Side-chain changes in a nanobody designed against UPF0235 protein A4E68_00858

The starting design was a nanobody of 114 residues, modelled with its CDR2 lying alongside a strand of the target, UPF0235 protein A4E68_00858 from Thermodesulfobacteriota. Every structure and every effect on binding described here was computed rather than measured.

Target sequence: MPTLTVRETDRGVAFQIRVLPRSSRCELAGLHGDALKIRITAPPVEGRANEECIRFLSSLLNVKKSDVAIAAGQKSKNKRVTVAGLTPGDILRAIPENFHDGE

Starting design: QVQLQESGGGLVQAGGSLRLSCAASGSILSSAAMGWYRQAPGKQREFVAISGGGIEAYAGSVKGRFTISRDNAKNTVYLQMNSLEPEDTAVYYCNVDLGGQNYWGQGTQVTVSA

Here is the predicted structure of the unmutated complex.
């Protein structure tokens, strides 16, 4: 069973993401270890990858961009994200059932 | 309308194991998130584990030691707790998140002695 590590915060939730840059499209790509795997189109240039992650996650989770923050790993493929106003259940509901990376 | 009944709590020595169960009455869709929270004396209730949508999520402090599992035919969720530590002492609450509506059990006490 794929697993995700989630921490409740005073204002919402925190979890890890693993970013795959320079993909053909921005999309949820399953789980990697205990992190949510995300393909992005941006090159791994400071700021652009983070902005794309925030935009994608805010759309996926149906929250404002200001509710999503990169709390750690701004220069890394492995990032810690916080999302205000959500519960762990909200995160799970946003993930499609049986979503897996391609071969 | 959903009622939850926890069981399986008790007293155990550090390093030991317990298995919690939570049976739900009423109709629970397989897509509903079911899980566990806990509250220690003097602390706020905190997330432990949740299962739904074909994945599991864990708090970092319990990952690797606790395993959530689910029997949708019985509307039951389990929490296998291994390598218990005194810091795991708390009342454990079952939770069902049905479309954003949260349902809670009355709790079961877990006490881990040194």
């Amino acid at each position: 069973m794929p697993t995700l590590t989630v921490r409740e915060t005073d204002r919402g939730v925190a979890f890890q993401i693993r970013v795959l840059p320079r993909s053909s499209r921005c999309e949820l790509a399953g789980l990697h270890g205990d992190a949510l795997k995300i393909r992005i189109t941006a090159p791994p240039v400071e700021g652009r990858a983070n902005e794309e992650c925030i935009r994608f996650l805010s759309s996926l989770l149906n929250v404002k961009k200001s509710d999503v923050a990169i709390a750690a790993g701004q220069k890394s493929k492995n990032k810690r994200v916080t999302v205000a106003g959500l519960t762990p259940g909200d995160i799970l509901r946003a993930i499609p059932e049986n979503f897996h990376d391609g071969e | 309308q959903v009622q939850l009944q926890e069981s399986g709590g008790g007293l155990v020595q550090a390093g030991g194991s317990l298995r919690l169960s939570c049976a739900a009455s009423g109709s629970i869709l397989s897509s509903a998130a079911m899980g566990w929270y806990r509250q220690a004396p003097g602390k706020q209730r905190e997330f432990v584990a949740i299962s739904g949508g074909g994945i599991e999520a864990y708090a970092g402090s319990v990952k690797g030691r606790f395993t959530i599992s689910r029997d949708n035919a019985k509307n039951t969720v389990y929490l296998q707790m291994n390598s218990l530590e005194p810091e795991d002492t708390a009342v454990y609450y079952c939770n069902v998140d049905l479309g954003g509506q949260n349902y809670w059990g009355q709790g079961t006490q877990v006490t881990v002695s040194a």

Residues are numbered sequentially along each chain, not by an antibody scheme. The binder's Glu56 and Tyr58 formed backbone-to-backbone hydrogen bonds with the target's Pro2, Leu4 and Val6, much as neighbouring strands do in a sheet. The binder's Ile50, Ile55 and Ala57 rested on hydrophobic target residues, among them Leu4, Val6 and Leu92. In the framework, Phe47 lay against the target's Val6, Glu8 and Pro88, and Lys63 formed a salt bridge with the target's Asp34. From CDR3, Asp97 reached the target's Arg93. Each trial was made on, and compared with, the best design so far, called the parent sequence.

Trial 1 changed Asp97 to Arg in CDR3, which was predicted to hurt binding greatly. The aspartate had paired with the target's Arg93, although it also sat near the negative charge of the target's Asp90. The variant could not be placed on the target with confidence. Reversing the charge probably turned the attraction to Arg93 into repulsion, at a cost greater than any relief near Asp90.

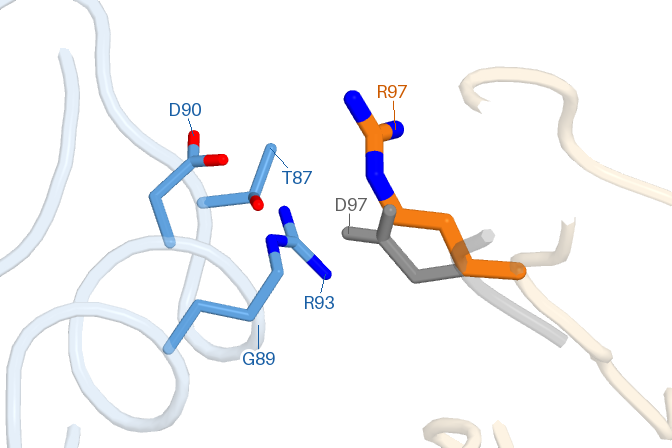
Asp97 to Arg is shown with the old side chain in gray, the new one in orange, and the target's Thr87, Gly89, Asp90 and Arg93 in blue. Each close-up shows one of several predicted models, with close polar atoms joined by dashes; the text follows the consensus of the predictions, so the two can differ.

In trial 2, changing Tyr58 to Pro in CDR2 made the binder far worse at holding the target, according to the prediction. Tyr58 had leaned on the target's Thr3 while its backbone bonded to the target's Leu4 and Val6. No reliable binding arrangement emerged for the variant. Proline has no amide hydrogen to donate and restricts the backbone, so it likely disrupted the strand pairing.

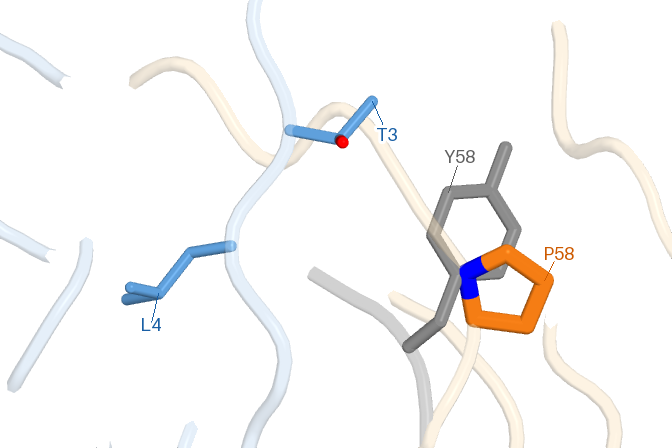
Tyr58 to Pro is overlaid on the parent's pose beside the target's Thr3 and Leu4.

Trial 3 combined Ser31 to Gly in CDR1 with Asp97 to Phe and Gly100 to Ser in CDR3. Of the two designs, the parent sequence was by far the better predicted binder. Ser31 and Gly100 had only grazed the target's Glu97 and Arg93, respectively, and the variant's placement was too uncertain to reveal new contacts. Loss of the Asp97 salt bridge was a plausible cause, as in trial 1, but the three changes could not be separated.

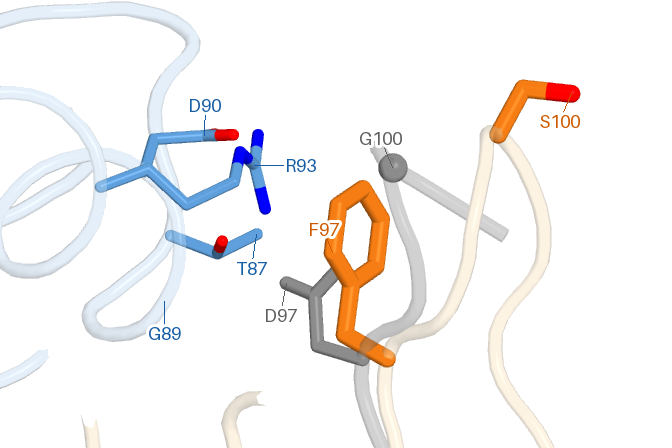
Asp97 to Phe and Gly100 to Ser are overlaid on the parent's pose near the target's Asp90 and Arg93.

Trial 4, Ser51 to Glu in CDR2, appeared to have little effect on predicted binding. Both side chains merely brushed the target's Leu92, so the new charge probably had little to interact with. Nearby, the binder's Ile55 shifted from the target's Leu92 to its Ile95. The change was not kept.

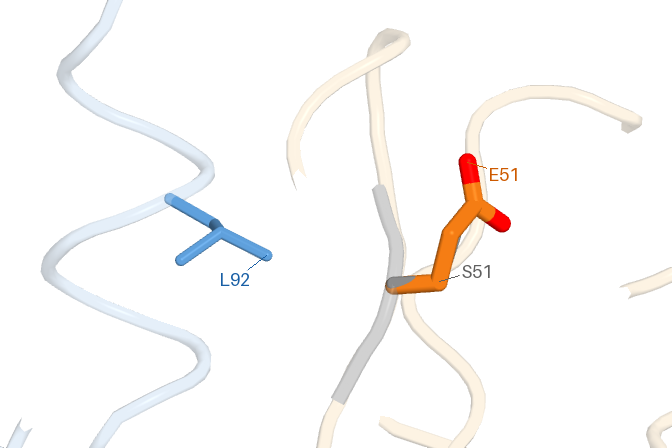
Ser51 to Glu is shown beside the target's Leu92.

In trial 5, three CDR2 changes, Gly54 to Leu, Glu56 to Thr and Ala57 to Leu, rendered the modelled binder much stickier toward the target. Gly54 had scarcely reached the target's Pro2, whereas Leu54 lay against its Glu97 and Phe99. Thr56 kept the backbone hydrogen bonds and rested on the target's Thr3 instead of Met1. Leu57 retained alanine's contacts with the target's Leu4 and Val6 and also reached Pro88 and Leu92 on a target helix.

Elsewhere, the binder's Ile50 gained contact with that same Pro88, and the binder's Asp97 no longer sat close to the target's Asp90. Fuller hydrophobic packing between strand and helix was a reasonable explanation, although this trial could not credit any single change. The variant became the parent sequence.

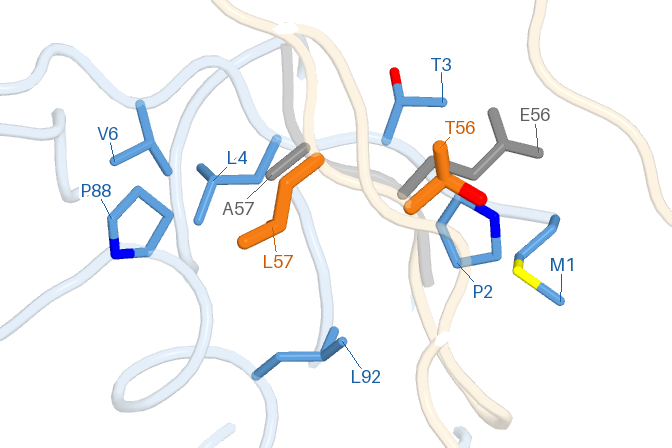
Glu56 to Thr and Ala57 to Leu are shown with target residues including Thr3, Leu4, Val6, Pro88 and Leu92.

Trial 6 brought Ile55 to Met and Thr56 to Gly in CDR2, with Gly100 to Ser in CDR3. Together they hardly changed predicted binding. Met55 kept the target's Leu31, Leu92 and Ile95 as partners, gaining Leu4 while losing Pro2 and Phe99. Gly56 gave up the target's Thr3 but preserved the backbone bonds, which suggested that its main chain mattered most. Ser100 made no lasting contact. None of these changes was carried forward.

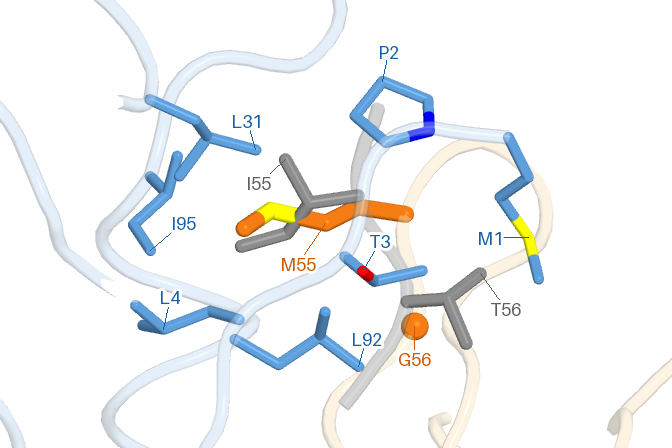
Ile55 to Met and Thr56 to Gly are shown with target residues including Pro2, Thr3, Leu4, Leu31, Leu92 and Ile95.

In trial 7, Gly53 to Ser in CDR2 was predicted to make the binder better at holding the target. Either residue only skimmed the target's Met1, and the binder's Ile55 lost contact with the target's Pro2, so the contacts did not explain the gain. Serine is less flexible than glycine and may have steadied the loop. This variant became the parent sequence.

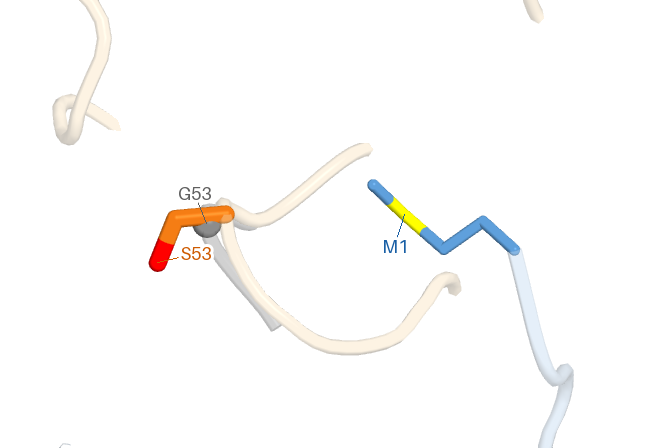
Gly53 to Ser is shown beside the target's Met1.

Trial 8 changed the binder's Tyr58 to Glu, and the parent sequence was much the better predicted binder of the two. Glu58 still touched the target's Thr3 and kept its backbone bonds. However, the binder's Thr56 lost its bond to the target's Pro2 and its contact with Thr3, and the binder's Leu54 came away from the target's Ile95. A negative charge here may have unsettled the neighbouring stretch of CDR2.

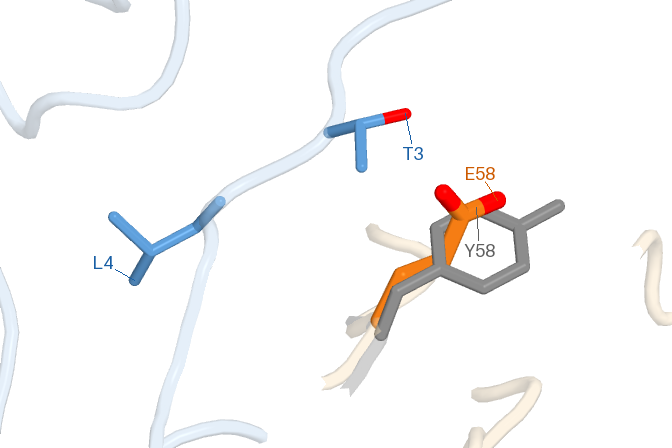
Tyr58 to Glu is shown with the target's Thr3 and Leu4.

Trial 9, Leu54 to Ile in CDR2, appeared to leave computed binding about the same. Leucine had rested on the target's Ile95 and Glu97, and isoleucine rested on Ile95 and Phe99. This patch seemed to accept either hydrophobic shape. Leu54 was retained.

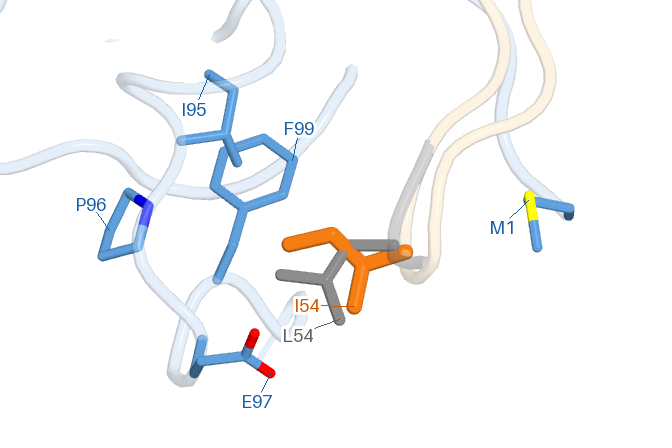
Leu54 to Ile is shown with target residues including Ile95, Glu97 and Phe99.

In trial 10, changing the binder's Thr56 to Glu, its starting residue, left it about as sticky as before in the prediction. The backbone bonds to the target's Pro2 and Leu4 persisted, while the packing moved from the target's Thr3 back to Met1. This reversal suggested that the gain in trial 5 owed more to one or both leucines than to threonine. The parent sequence kept Thr56.

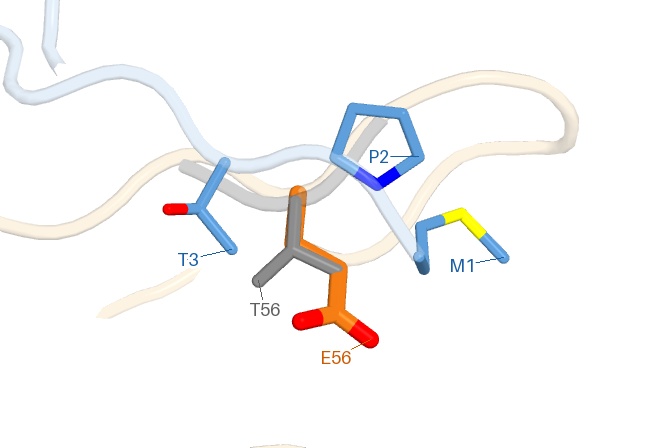
Thr56 to Glu is shown with the target's Met1, Pro2 and Thr3.

Trial 11 made three CDR2 changes, Leu54 to Phe, Ile55 to Met and Leu57 to Asp. They hurt predicted binding severely. The parent's residues had covered a largely hydrophobic target surface that included Leu4, Val6, Leu92 and Ile95, and the variant found no dependable position there. Asp57 was the likeliest culprit, because burying a charge among nonpolar groups is costly and Met55 had been tolerated in trial 6. A contribution from the other changes could not be excluded.

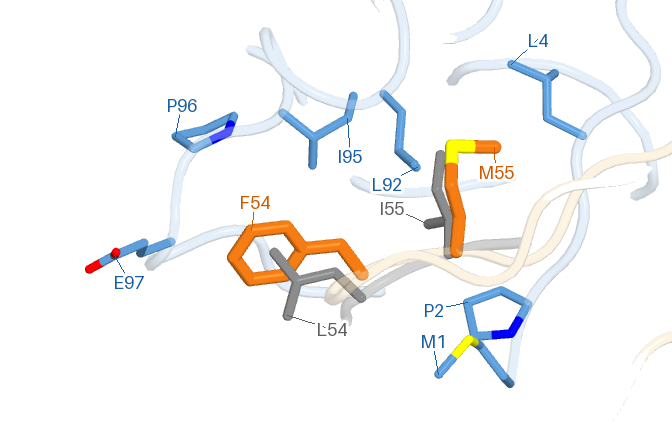
Ile55 to Met and Leu54 to Phe are overlaid on the parent's pose near the target's Leu4, Leu92, Ile95 and Glu97.

According to the prediction for trial 12, Leu57 to Gly made the binder far worse at holding the target. Leucine had spanned the target's Leu4, Val6, Pro88 and Leu92, and without it the complex could not be modelled confidently. Glycine presumably left that space empty and loosened the paired strand as well. As a lone change, it pointed directly to the importance of position 57.

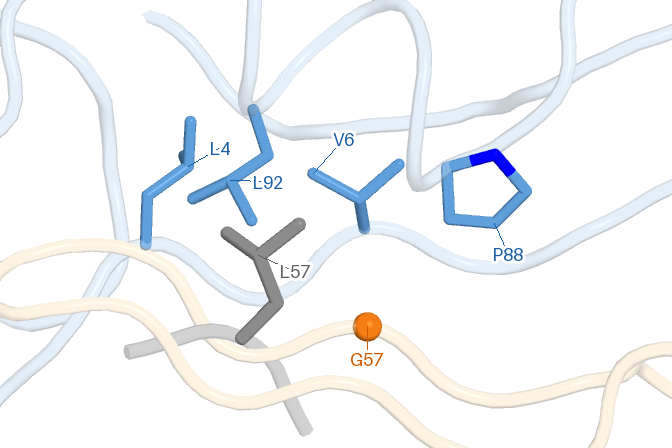
Leu57 to Gly is shown with the target's Leu4, Val6, Pro88 and Leu92.

Trial 13 changed Gly52 to Lys in CDR2. Between parent and variant, the parent sequence was predicted to bind far better. Glycine had only grazed the target's Met1 and Leu92, whereas lysine lay against the target's Leu92 and Glu97 and formed a salt bridge with the latter. Meanwhile, the binder's Phe47 lost the target's Val6, and the binder's Leu54 lost the target's Ile95. Making room for lysine may have disturbed packing that was worth more than the new salt bridge.

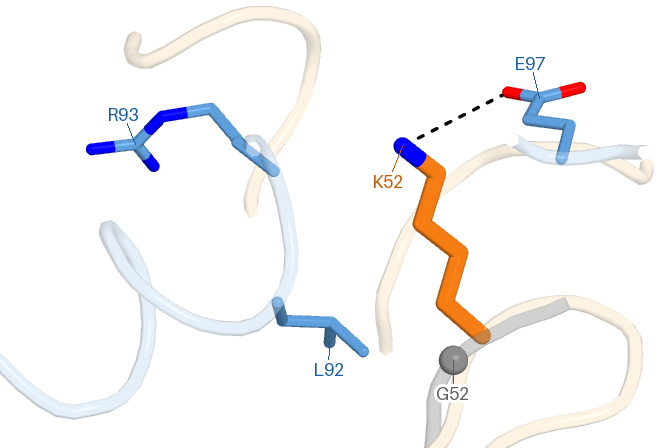
Gly52 to Lys is shown with the target's Leu92, Arg93 and Glu97.

Trial 14 joined Leu54 to Met and Ala59 to Ser in CDR2 with Gly99 to Asn in CDR3, with no apparent effect on predicted binding. Met54 kept the target's Glu97 and exchanged Ile95 for Phe99. Ser59, like alanine, lightly touched the target's Thr5 and Val6, and Asn99 just reached the target's Arg93. These looked like an even trade and two peripheral changes, and none was kept.

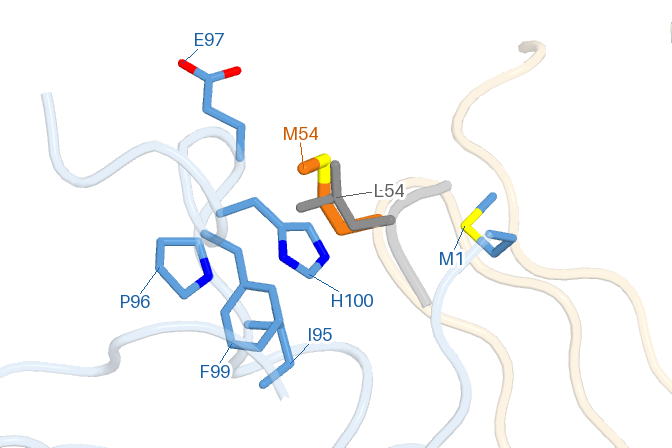
Leu54 to Met is shown with target residues including Ile95, Glu97 and Phe99.

In trial 15, Tyr58 to Met rendered the modelled binder neither appreciably more nor less sticky. Met58 kept the backbone bonds to the target's Leu4 and Val6 but lost contact with the target's Thr3, which now hydrogen-bonded to the binder's Thr56. The aromatic ring therefore seemed dispensable, given an uncharged replacement that could still pair as a strand. The binder's Leu54 lost the target's Ile95 here too, so that loss alone was unlikely to explain trials 8 and 13. Tyr58 was retained.

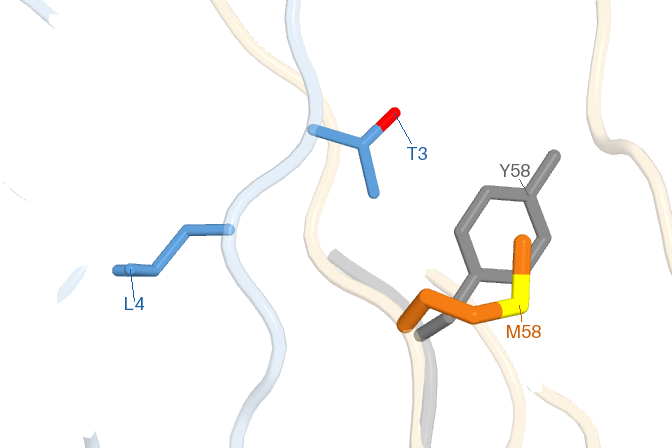
Tyr58 to Met is shown with the target's Thr3 and Leu4.

Trial 16 combined Gly52 to Val and Leu57 to Ile in CDR2 with Gly100 to Phe in CDR3, which appeared to impair predicted binding greatly. Both glycines had made only glancing contact, while Leu57 had bridged the target's strand and helix. The variant gave no trustworthy arrangement to inspect. Crowding at position 52 would agree with trial 13, but the branching of isoleucine or the bulk of phenylalanine could also have been responsible.

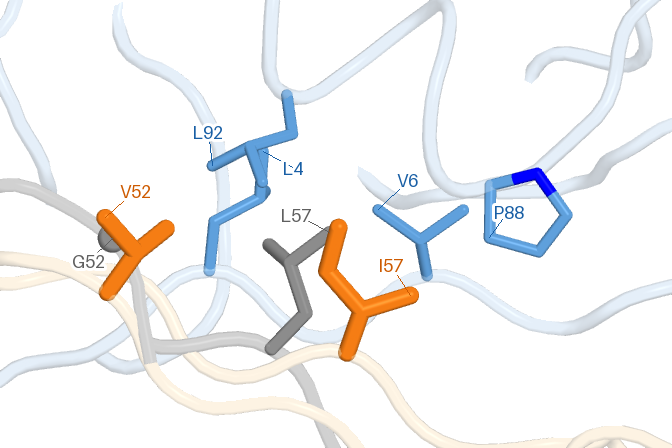
Leu57 to Ile and Gly52 to Val are shown with the target's Leu4, Val6, Pro88 and Leu92.

The best design overall came from trial 7 and carried Gly53 to Ser, Gly54 to Leu, Glu56 to Thr and Ala57 to Leu. It was predicted to bind far better than the starting design, with a confidently modelled interface.

Final design: QVQLQESGGGLVQAGGSLRLSCAASGSILSSAAMGWYRQAPGKQREFVAISGSLITLYAGSVKGRFTISRDNAKNTVYLQMNSLEPEDTAVYYCNVDLGGQNYWGQGTQVTVSA

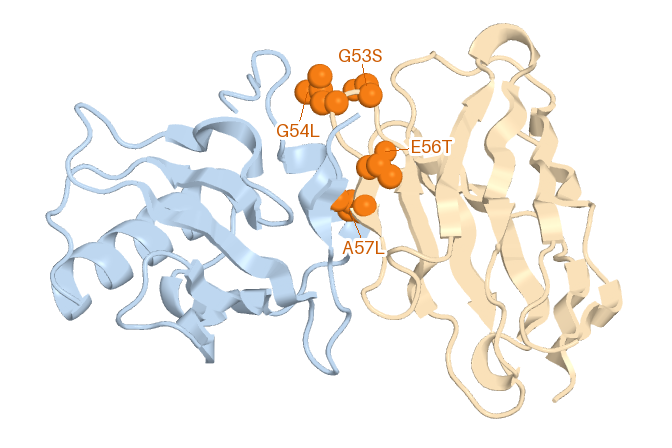
The whole final complex is shown with the target in pale blue, the binder in pale orange, and the side chains that differ from the start as orange spheres.

Against this target, the predictions favored a binder whose backbone at positions 56 and 58 paired with the target's Pro2, Leu4 and Val6, with leucine at 57 reaching across to the target's Pro88 and Leu92. The binder's Phe47 and Ile50, never varied, extended this packing, as did hydrophobic side chains at 54 and 55. Leucine, isoleucine and methionine all served at 54, position 56 was permissive, and 58 accepted tyrosine or methionine. Serine was preferred to glycine at 53. The favored design also kept salt bridges from its Asp97 to the target's Arg93 and from its untested Lys63 to the target's Asp34.

The predictions disfavored proline or glutamate at binder position 58, glycine at 57, lysine in place of glycine at 52, and arginine at 97. Less certainly, since they were tried only in combinations, they also argued against aspartate or isoleucine at 57, valine at 52 and phenylalanine at 97.